# An antibody Fv against a Coriobacteriia LysM protein

The binder covered a strand near the target's N-terminus, an adjoining helix and part of a later strand. The target was a LysM domain-containing protein from Coriobacteriia.

Target: MPQRRTYTVMGSRPYTCRAGDSFDLLAGQAYRHETMASAIIAENPDFCDVVLFDGGEVIDLPLVDRVDSPDTLPPWRR

Starting Fv: VH: EVQLVQSGAEVKEPGSSVKVSCKASGGTFRNNYISWVRQAPGQGLEWMGVIGLMYLKRNYAQKFQGRVTITADESTTTVYMELSSLRSDDTALYYCARLIRIIDDSGIITAWLNPWGQGTLVTVSS VL: AIRMTQSPSSLSASVGDRVTITCRASQSTRTPVNWYQQKPGKAPKVLIYGTSNLQSGVPSRFSGSGSGTDFTLTISRLQPEDFATYYCQQYYSGVVSFGGGTKVEIK

The two are predicted to dock like this:
């Protein structure tokens, strides 16, 4: 069975969206892992239907503990 | 390993304020969320609010918005809850509790309270 | 905020009985439900987190299930130490919501 990763949320900080932001883009920028888009969405359920932000929306960006280790990254990315 | 120890019982007059302390030990203080929950005599649990200690972000239950203030002092590893404009129906046992928040790959948040402080009885009488 | 409606508010049962407590959320989310036990004079104690995960040290006669808006706590064979008040709880959009509680009393 594949194991689901879980992350402990240690805090959230406000971020004011720019026009053209998306959850996937913000996940790549903030966490360098676009798969973390679901974590941002979970902190911001009022925006869960947003595909692209218009600009000016204030969302919370979660701070999570790292579950990635050198063992889980490709060798050239360590 | 986190332990929460609360200040002692208080008797307050209507219209006054009360400030209850919750001293945290174990773990790293700022990695915690601390929630406040009260329980009136013979009644259920009533959530009051939460503070995230990393960024001091607060969220209060709608019922208490405007009357409750949650603060923290990292130097003493202590969280405070202040309730103002007290009335007789604010008589209750007040708990602090650590809110554990986890999120999985699917974006599902699970959050529960563990551990709890021992409780602080606040009695409001004229 | 999510309203959690817990039923029954009280029940009487005998040692050995199967007990089922239900909790209904006012709206459907993908959010799990947690369960607590509280004995007189004590702080609540978590039994089950994430709908069905048994907290360490909790007897296996306790189980949880549910999805959508409907969640249950089951005690398969009630023991004398299980007479207590039980609360469900959900976390959604930054808000903790408790059910009203179910008092389990000896018949």
């Amino acid at each position: 069975m594949p194991q689901r990763r879980t992350y402990t949320v240690m805090g959230s900080r406000p971020y004011t969206c720019r026009a053209g932001d998306s959850f996937d883009l913000l996940a790549g920028q903030a966490y360098r892992h676009e798969t973390m888009a679901s974590a941002i969405i979970a902190e911001n359920p009022d925006f869960c239907d947003v595909v692209l932000f218009d600009g000016g929306e204030v969302i919370d960006l979660p701070l999570v503990d790292r579950v990635d280790s050198p063992d889980t990254l490709p060798p050239w990315r360590r | 390993e986190v332990q929460l120890v609360q200040s002692g019982a208080e008797v307050k007059e209507p219209g006054s304020s009360v400030k209850v302390s919750c001293k945290a030990s174990g773990g790293t203080f700022r990695n915690n969320y601390i929630s406040w929950v009260r329980q009136a005599p013979g009644q259920g649990l009533e959530w009051m609010g939460v503070i995230g200690l990393m960024y001091l972000k607060r969220n209060y239950a709608q019922k208490f918005q405007g009357r409750v203030t949650i603060t923290a002092d990292e130097s003493t590893t202590t969280v405070y809850m202040e309730l103002s404009s007290l009335r007789s129906d604010d008589t209750a046992l007040y708990y602090c509790a650590r809110l554990i928040r986890i999120i999985d790959d699917s974006g599902i948040i699970t959050a529960w309270l563990n551990p709890w402080g021992q409780g602080t009885l606040v009695t409001v009488s004229s | 905020a999510i309203r959690m409606t817990q039923s029954p508010s009280s029940l009487s049962a005998s040692v050995g009985d199967r007990v089922t407590i239900t909790c209904r959320a006012s709206q459907s989310t993908r959010t799990p439900v947690n369960w607590y036990q509280q004995k007189p004079g004590k702080a609540p104690k978590v039994l089950i987190y994430g709908t069905s995960n048994l907290q360490s040290g909790v007897p296996s006669r306790f189980s949880g299930s549910g999805s959508g808006t409907d969640f249950t706590l089951t005690i398969s064979r009630l023991q004398p130490e299980d007479f207590a008040t039980y609360y469900c709880q959900q976390y959604y959009s930054g808000v903790v919501s408790f059910g009203g509680g179910t008092k389990v009393e000896i018949k």

All structures and binding outcomes here were computed, and none was measured. Numbering runs sequentially along each chain, without an antibody scheme. Binder residues are marked heavy or light; all others are the target's.

## 1. Heavy 31 and 107

The first mutant changed heavy asparagine 31 to aspartate and heavy glycine 107 to phenylalanine. The asparagine lay against Met10; the glycine grazed Ser38 and Ala42. So edited, the binder was predicted to bind less strongly. It had no reliable pose, leaving the cause unresolved.

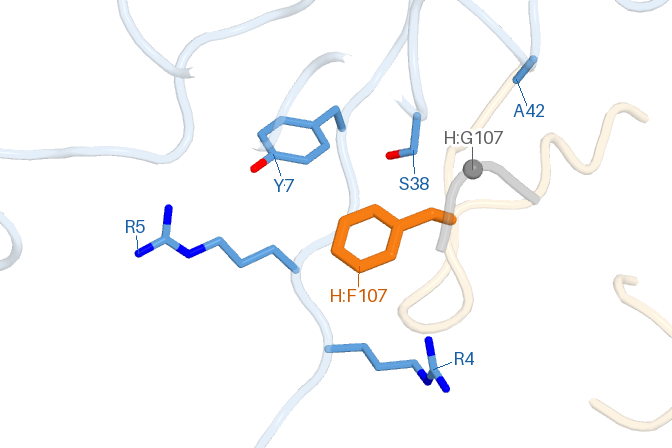
Heavy glycine 107 to phenylalanine, overlaid on the earlier pose near Ser38 and Ala42, with old side chains gray, new ones orange and target residues blue. The close-ups each come from a single predicted structure, whose polar contacts are dashed; only those that persist from model to model count as bonds in the text.

## 2. Heavy 31 and 107

At the same sites, beside Met10 and the helix, heavy asparagine 31 went to tyrosine and heavy glycine 107 to threonine. The predicted effect was to leave binding about as it was. The tyrosine kept Met10, the threonine met Ser38 and Ile41, and contacts appeared with Trp76, without evident benefit.

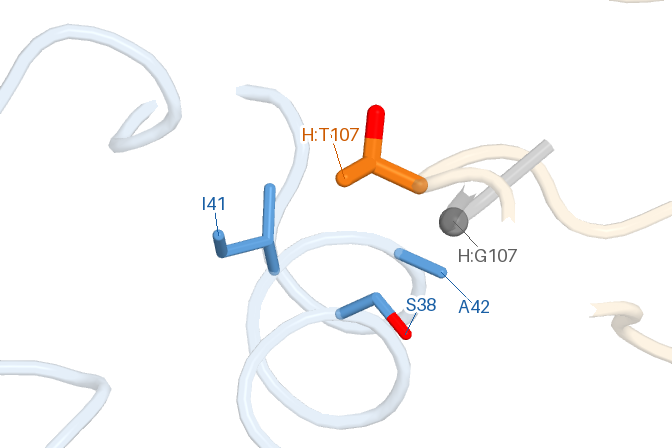
Heavy glycine 107 to threonine, with Ser38, Ile41 and Ala42.

## 3. Heavy 31 and 104

Heavy asparagine 31 to tyrosine, beside Met10, was paired with heavy aspartate 104 to glycine. The aspartate skirted Arg4, Arg5, Thr6 and Ser38. This sequence bound more loosely in prediction, and its pose was uncertain. Since the tyrosine had been tolerated, suspicion fell on losing an acid near the arginines, or loosening the loop.

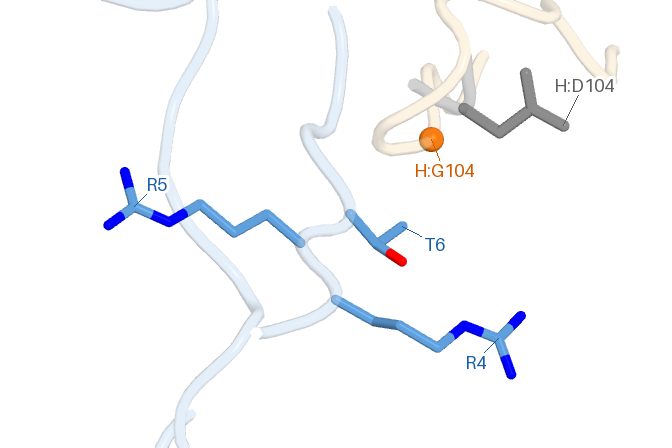
Heavy aspartate 104 to glycine, with Arg4, Arg5 and Thr6.

## 4. Heavy 101 and 102

In CDR-H3, heavy arginine 101 went to lysine and heavy isoleucine 102 to threonine. The arginine paired backbones with Val9 and salt-bridged Glu43; the isoleucine brushed Tyr7 and Thr8. The pair was a predicted upgrade and became the working design. Lysine kept the arginine's contacts, threonine met Thr6, and heavy Asp105 hydrogen-bonded to Tyr7. The loop perhaps sat better along the strand, though neither mutation was isolated.

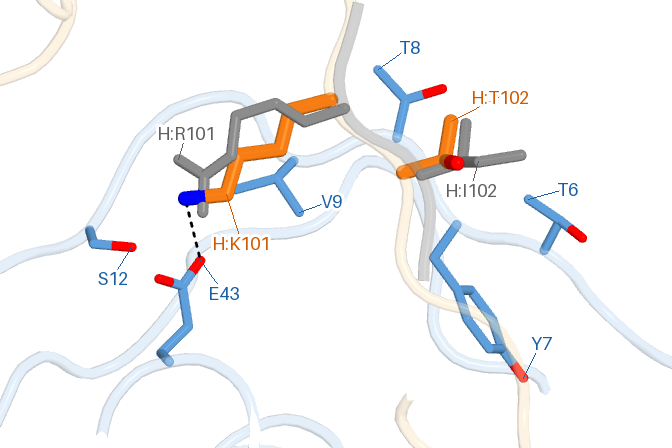
Heavy arginine 101 to lysine and isoleucine 102 to threonine, with Thr6, Val9 and Glu43.

## 5. Heavy 54 and 113

Heavy methionine 54, against Met10 and Leu63, went to isoleucine, and heavy leucine 113, without lasting target contact, to phenylalanine. For this mutant, the modelled interface bound much the same. Isoleucine kept both hydrophobic partners, apparently an adequate substitute, and phenylalanine stayed off the target.

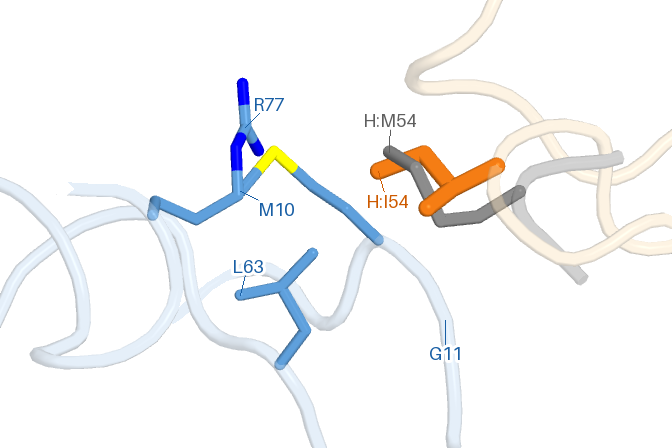
Heavy methionine 54 to isoleucine, with Met10, Gly11 and Leu63.

## 6. Heavy 33 and 57

Heavy tyrosine 33, covering Val9 through Gly11, went to arginine, and heavy lysine 57, salt-bridged to Asp60, to phenylalanine. With these mutations, the binder was expected to bind far less strongly. No dependable pose emerged. Placing charge against a nonpolar stretch, removing the salt bridge, or both could have been responsible.

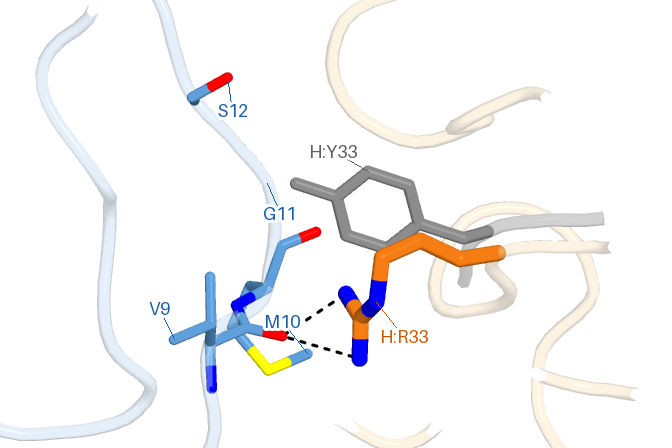
Heavy tyrosine 33 to arginine, with Val9 through Ser12.

## 7. Heavy 31 and 54

Heavy asparagine 31 went to phenylalanine and heavy methionine 54 to isoleucine. Both old residues touched Met10, the methionine also Leu63. This left predicted binding roughly as it was. Phenylalanine rested on Met10 while isoleucine kept only Leu63, suggesting that this patch accepted varied shapes.

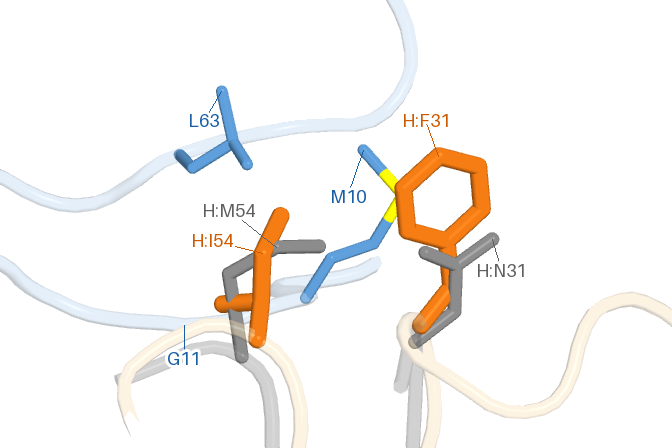
Heavy methionine 54 to isoleucine and asparagine 31 to phenylalanine, with Met10 and Leu63.

## 8. Heavy 33 and light 93

Heavy tyrosine 33, over Val9 through Gly11, went to phenylalanine, and light serine 93, just reaching Pro45, to leucine. The sequence was modelled to bind about as tightly. Phenylalanine covered the same stretch and leucine met Ala42. The ring probably mattered more than its hydroxyl.

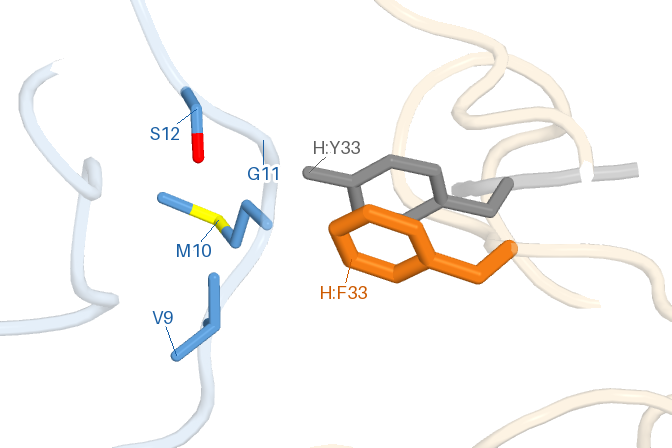
Heavy tyrosine 33 to phenylalanine, with Val9 through Ser12.

## 9. Heavy 54 and 101

Heavy methionine 54 to isoleucine, beside Met10 and Leu63, came with heavy lysine 101 to isoleucine. The lysine held Val9 and Glu43. This was a downgrade to predicted binding. Heavy Ile54 kept only Met10; heavy Ile101 kept Val9 but could not form the salt bridge. With heavy Ile54 tolerated earlier, the missing charge was the likelier cause.

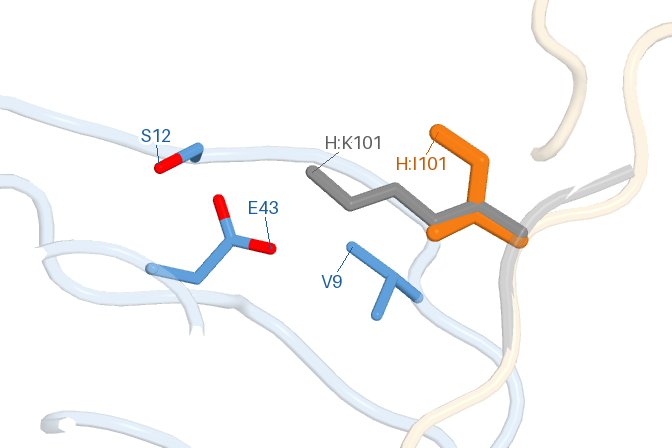
Heavy lysine 101 to isoleucine, with Val9, Ser12 and Glu43.

## 10. Heavy 33 and 106

Heavy tyrosine 33, on Val9 through Gly11, went to lysine, and heavy serine 106, skimming Ser38, to leucine. The mutant's computed interface bound worse. Lysine hydrogen-bonded to the Val9 backbone but lost the ring's packing, and leucine found no stable partner. This fitted a preference for an aromatic at heavy 33, though the leucine may have contributed.

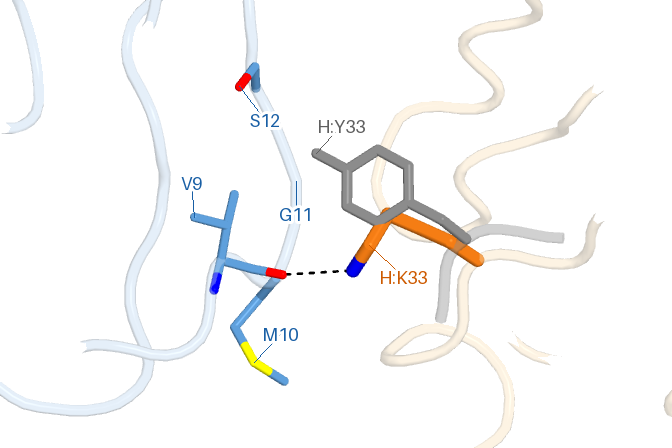
Heavy tyrosine 33 to lysine, with Val9 through Ser12.

## 11. Heavy 55 and light 94

Heavy tyrosine 55, along Gly11 through Arg13, went to glutamate, and light glycine 94, with no persistent contact, to tyrosine. Thus changed, the binder was predicted to bind far more strongly, and it became the working design. Glutamate hydrogen-bonded to the Ser12 backbone and side chain, while the new tyrosine bonded to Ser12 and Asp60. Satisfying these polar groups from both chains plausibly explained the gain.

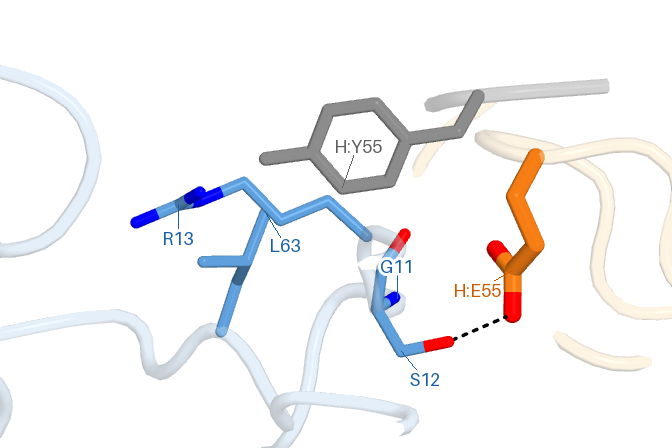
Heavy tyrosine 55 to glutamate, with Gly11, Ser12 and Arg13.

## 12. Heavy 55 and light 29

Heavy glutamate 55, bonded to Ser12, went back to tyrosine, and light threonine 29, off the interface, to serine. The computed effect was to weaken binding. Tyrosine lay along Gly11 through Arg13 without the glutamate's hydrogen bonds, and light Tyr91 lost its bond to Glu43. Those losses probably mattered, as light Ser29 stayed clear of the target.

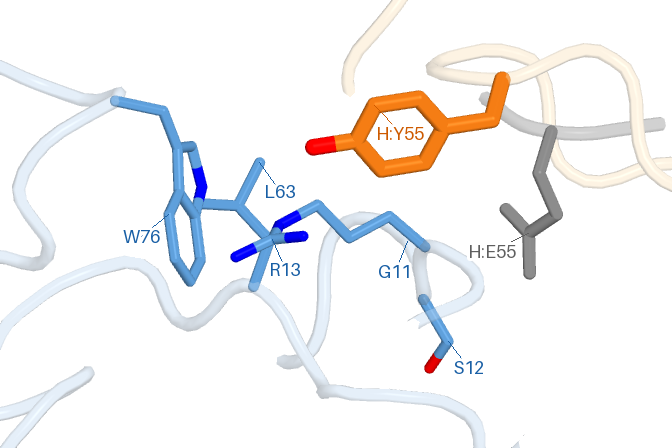
Heavy glutamate 55 to tyrosine, with Gly11, Ser12 and Arg13.

## 13. Heavy 31 and 102

Heavy asparagine 31, against Met10, went to valine, and heavy threonine 102, now only glancing Tyr7 through Val9, back to isoleucine. The sequence bound with essentially unchanged predicted tightness. Valine kept Met10, isoleucine met Thr6 and Tyr7, and heavy Asp105 salt-bridged Arg4. The threonine therefore seemed dispensable here.

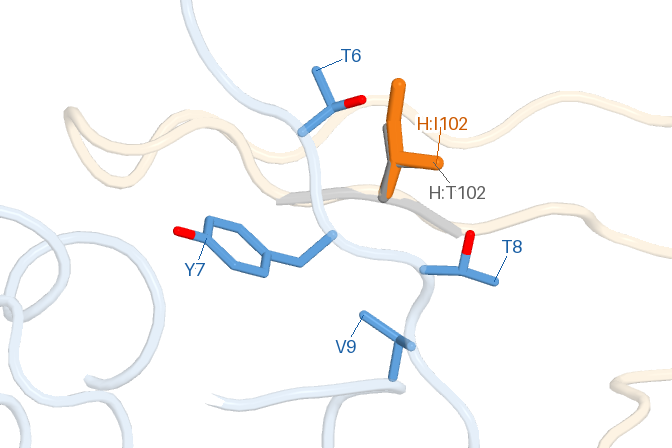
Heavy threonine 102 to isoleucine, with Thr6 through Val9.

## 14. Heavy 109 and light 94

Heavy isoleucine 109, against Ala39 and Glu43, went to tryptophan, and light tyrosine 94, bonded to Ser12 and Asp60, to histidine. The pair was about neutral for predicted binding. Tryptophan additionally reached Val9 and Pro62 and bonded to the Ala39 backbone. Histidine lost the tyrosine's bonds, and Glu43 lost its links to heavy Lys101 and light Tyr91. Gains and losses may have cancelled.

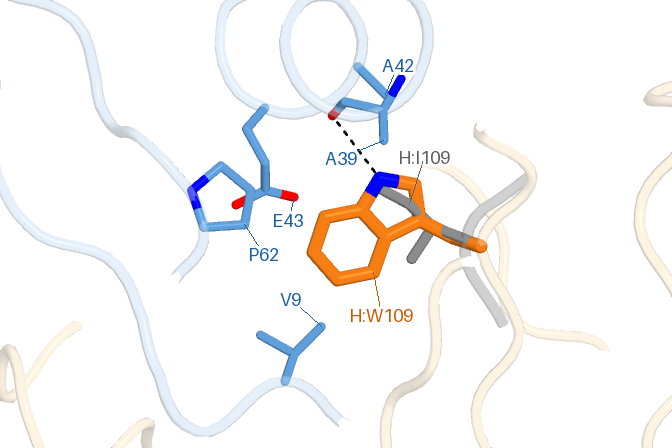
Heavy isoleucine 109 to tryptophan, with Val9, Ala39, Glu43 and Pro62.

## 15. Heavy 55 and 100

Heavy glutamate 55, bonded to Ser12, again went to tyrosine, alongside heavy isoleucine 100, which lacked lasting contact, to proline. This mutant's modelled interface bound better, making it the working design. Tyrosine now lay along Ser12 through Pro14 and hydrogen-bonded to Asp60, which lost its salt bridge to heavy Lys57. Heavy Tyr33 bonded to Ser12. Given mutant 12, the proline probably helped indirectly, perhaps by stiffening CDR-H3, since it made no stable contact itself.

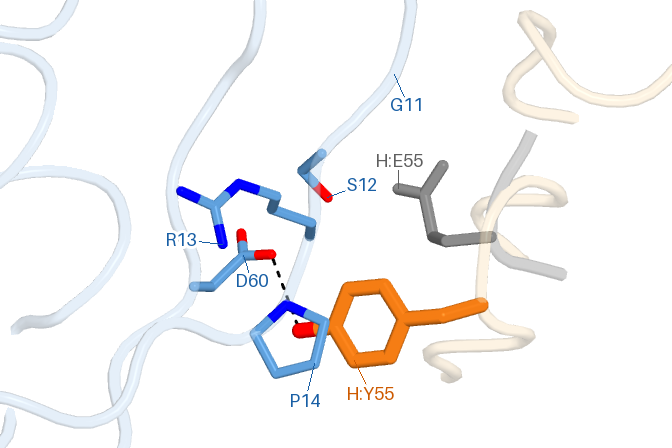
Heavy glutamate 55 to tyrosine, with Ser12, Arg13, Pro14 and Asp60.

## 16. Heavy 54 and light 94

Heavy methionine 54, against Gly11, Ser12 and Leu63, went to isoleucine, and light tyrosine 94, engaging Ser12, Glu43 and Asp60, back to glycine. So mutated, the binder was expected to bind far less strongly. Isoleucine only grazed the target, glycine lost contact, and heavy Tyr55 released Asp60. Losing light Tyr94 probably dominated, although heavy Ile54 had been tolerated only in an earlier background.

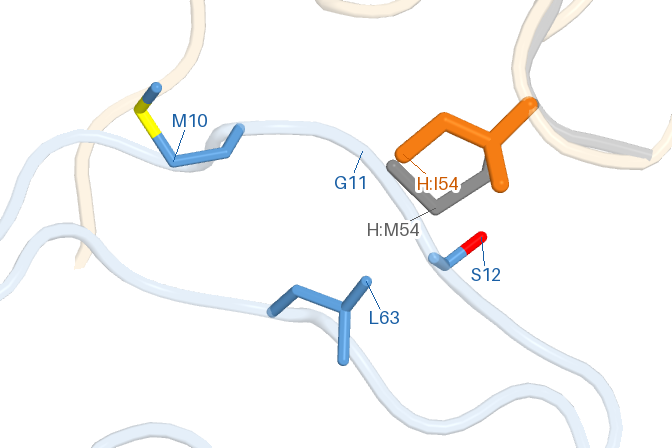
Heavy methionine 54 to isoleucine, with Met10, Gly11, Ser12 and Leu63.

## What the predictions favored

Mutant 15 was the best design, with a confidently modelled interface and far stronger predicted binding than the start. It carried heavy Pro100, Lys101 and Thr102 and light Tyr94.

Final Fv: VH: EVQLVQSGAEVKEPGSSVKVSCKASGGTFRNNYISWVRQAPGQGLEWMGVIGLMYLKRNYAQKFQGRVTITADESTTTVYMELSSLRSDDTALYYCARLPKTIDDSGIITAWLNPWGQGTLVTVSS VL: AIRMTQSPSSLSASVGDRVTITCRASQSTRTPVNWYQQKPGKAPKVLIYGTSNLQSGVPSRFSGSGSGTDFTLTISRLQPEDFATYYCQQYYSYVVSFGGGTKVEIK

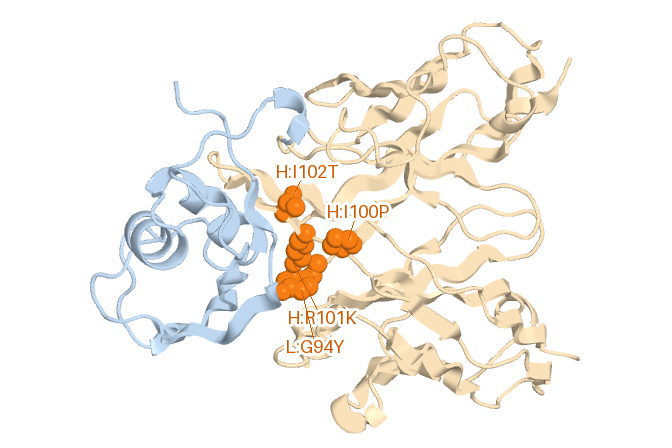
The final complex, target pale blue and binder pale orange, with side chains differing from the start as orange spheres.

The predictions favored a CDR-H3 whose backbone paired with Arg5, Tyr7 and Val9 through heavy 105, 103 and 101. Its preferred side chains were lysine at heavy 101 for Glu43, aspartate at heavy 104 near Arg4, and hydrophobes at heavy 103 and 109 against the helix.

Around Val9 through Ser12 and Asp60, they favored an aromatic at heavy 33, tyrosine at light 94, and a hydrogen-bonding heavy 55: glutamate, or tyrosine when accompanied by heavy Pro100. Heavy 31 accepted varied uncharged residues.

The changes to avoid, each seen only alongside another mutation, were a positive charge at heavy 33, a hydrophobe at heavy 101, and glycine at heavy 104 or light 94. Aspartate at heavy 31, phenylalanine at heavy 57 or 107, and leucine at heavy 106 also remained suspect.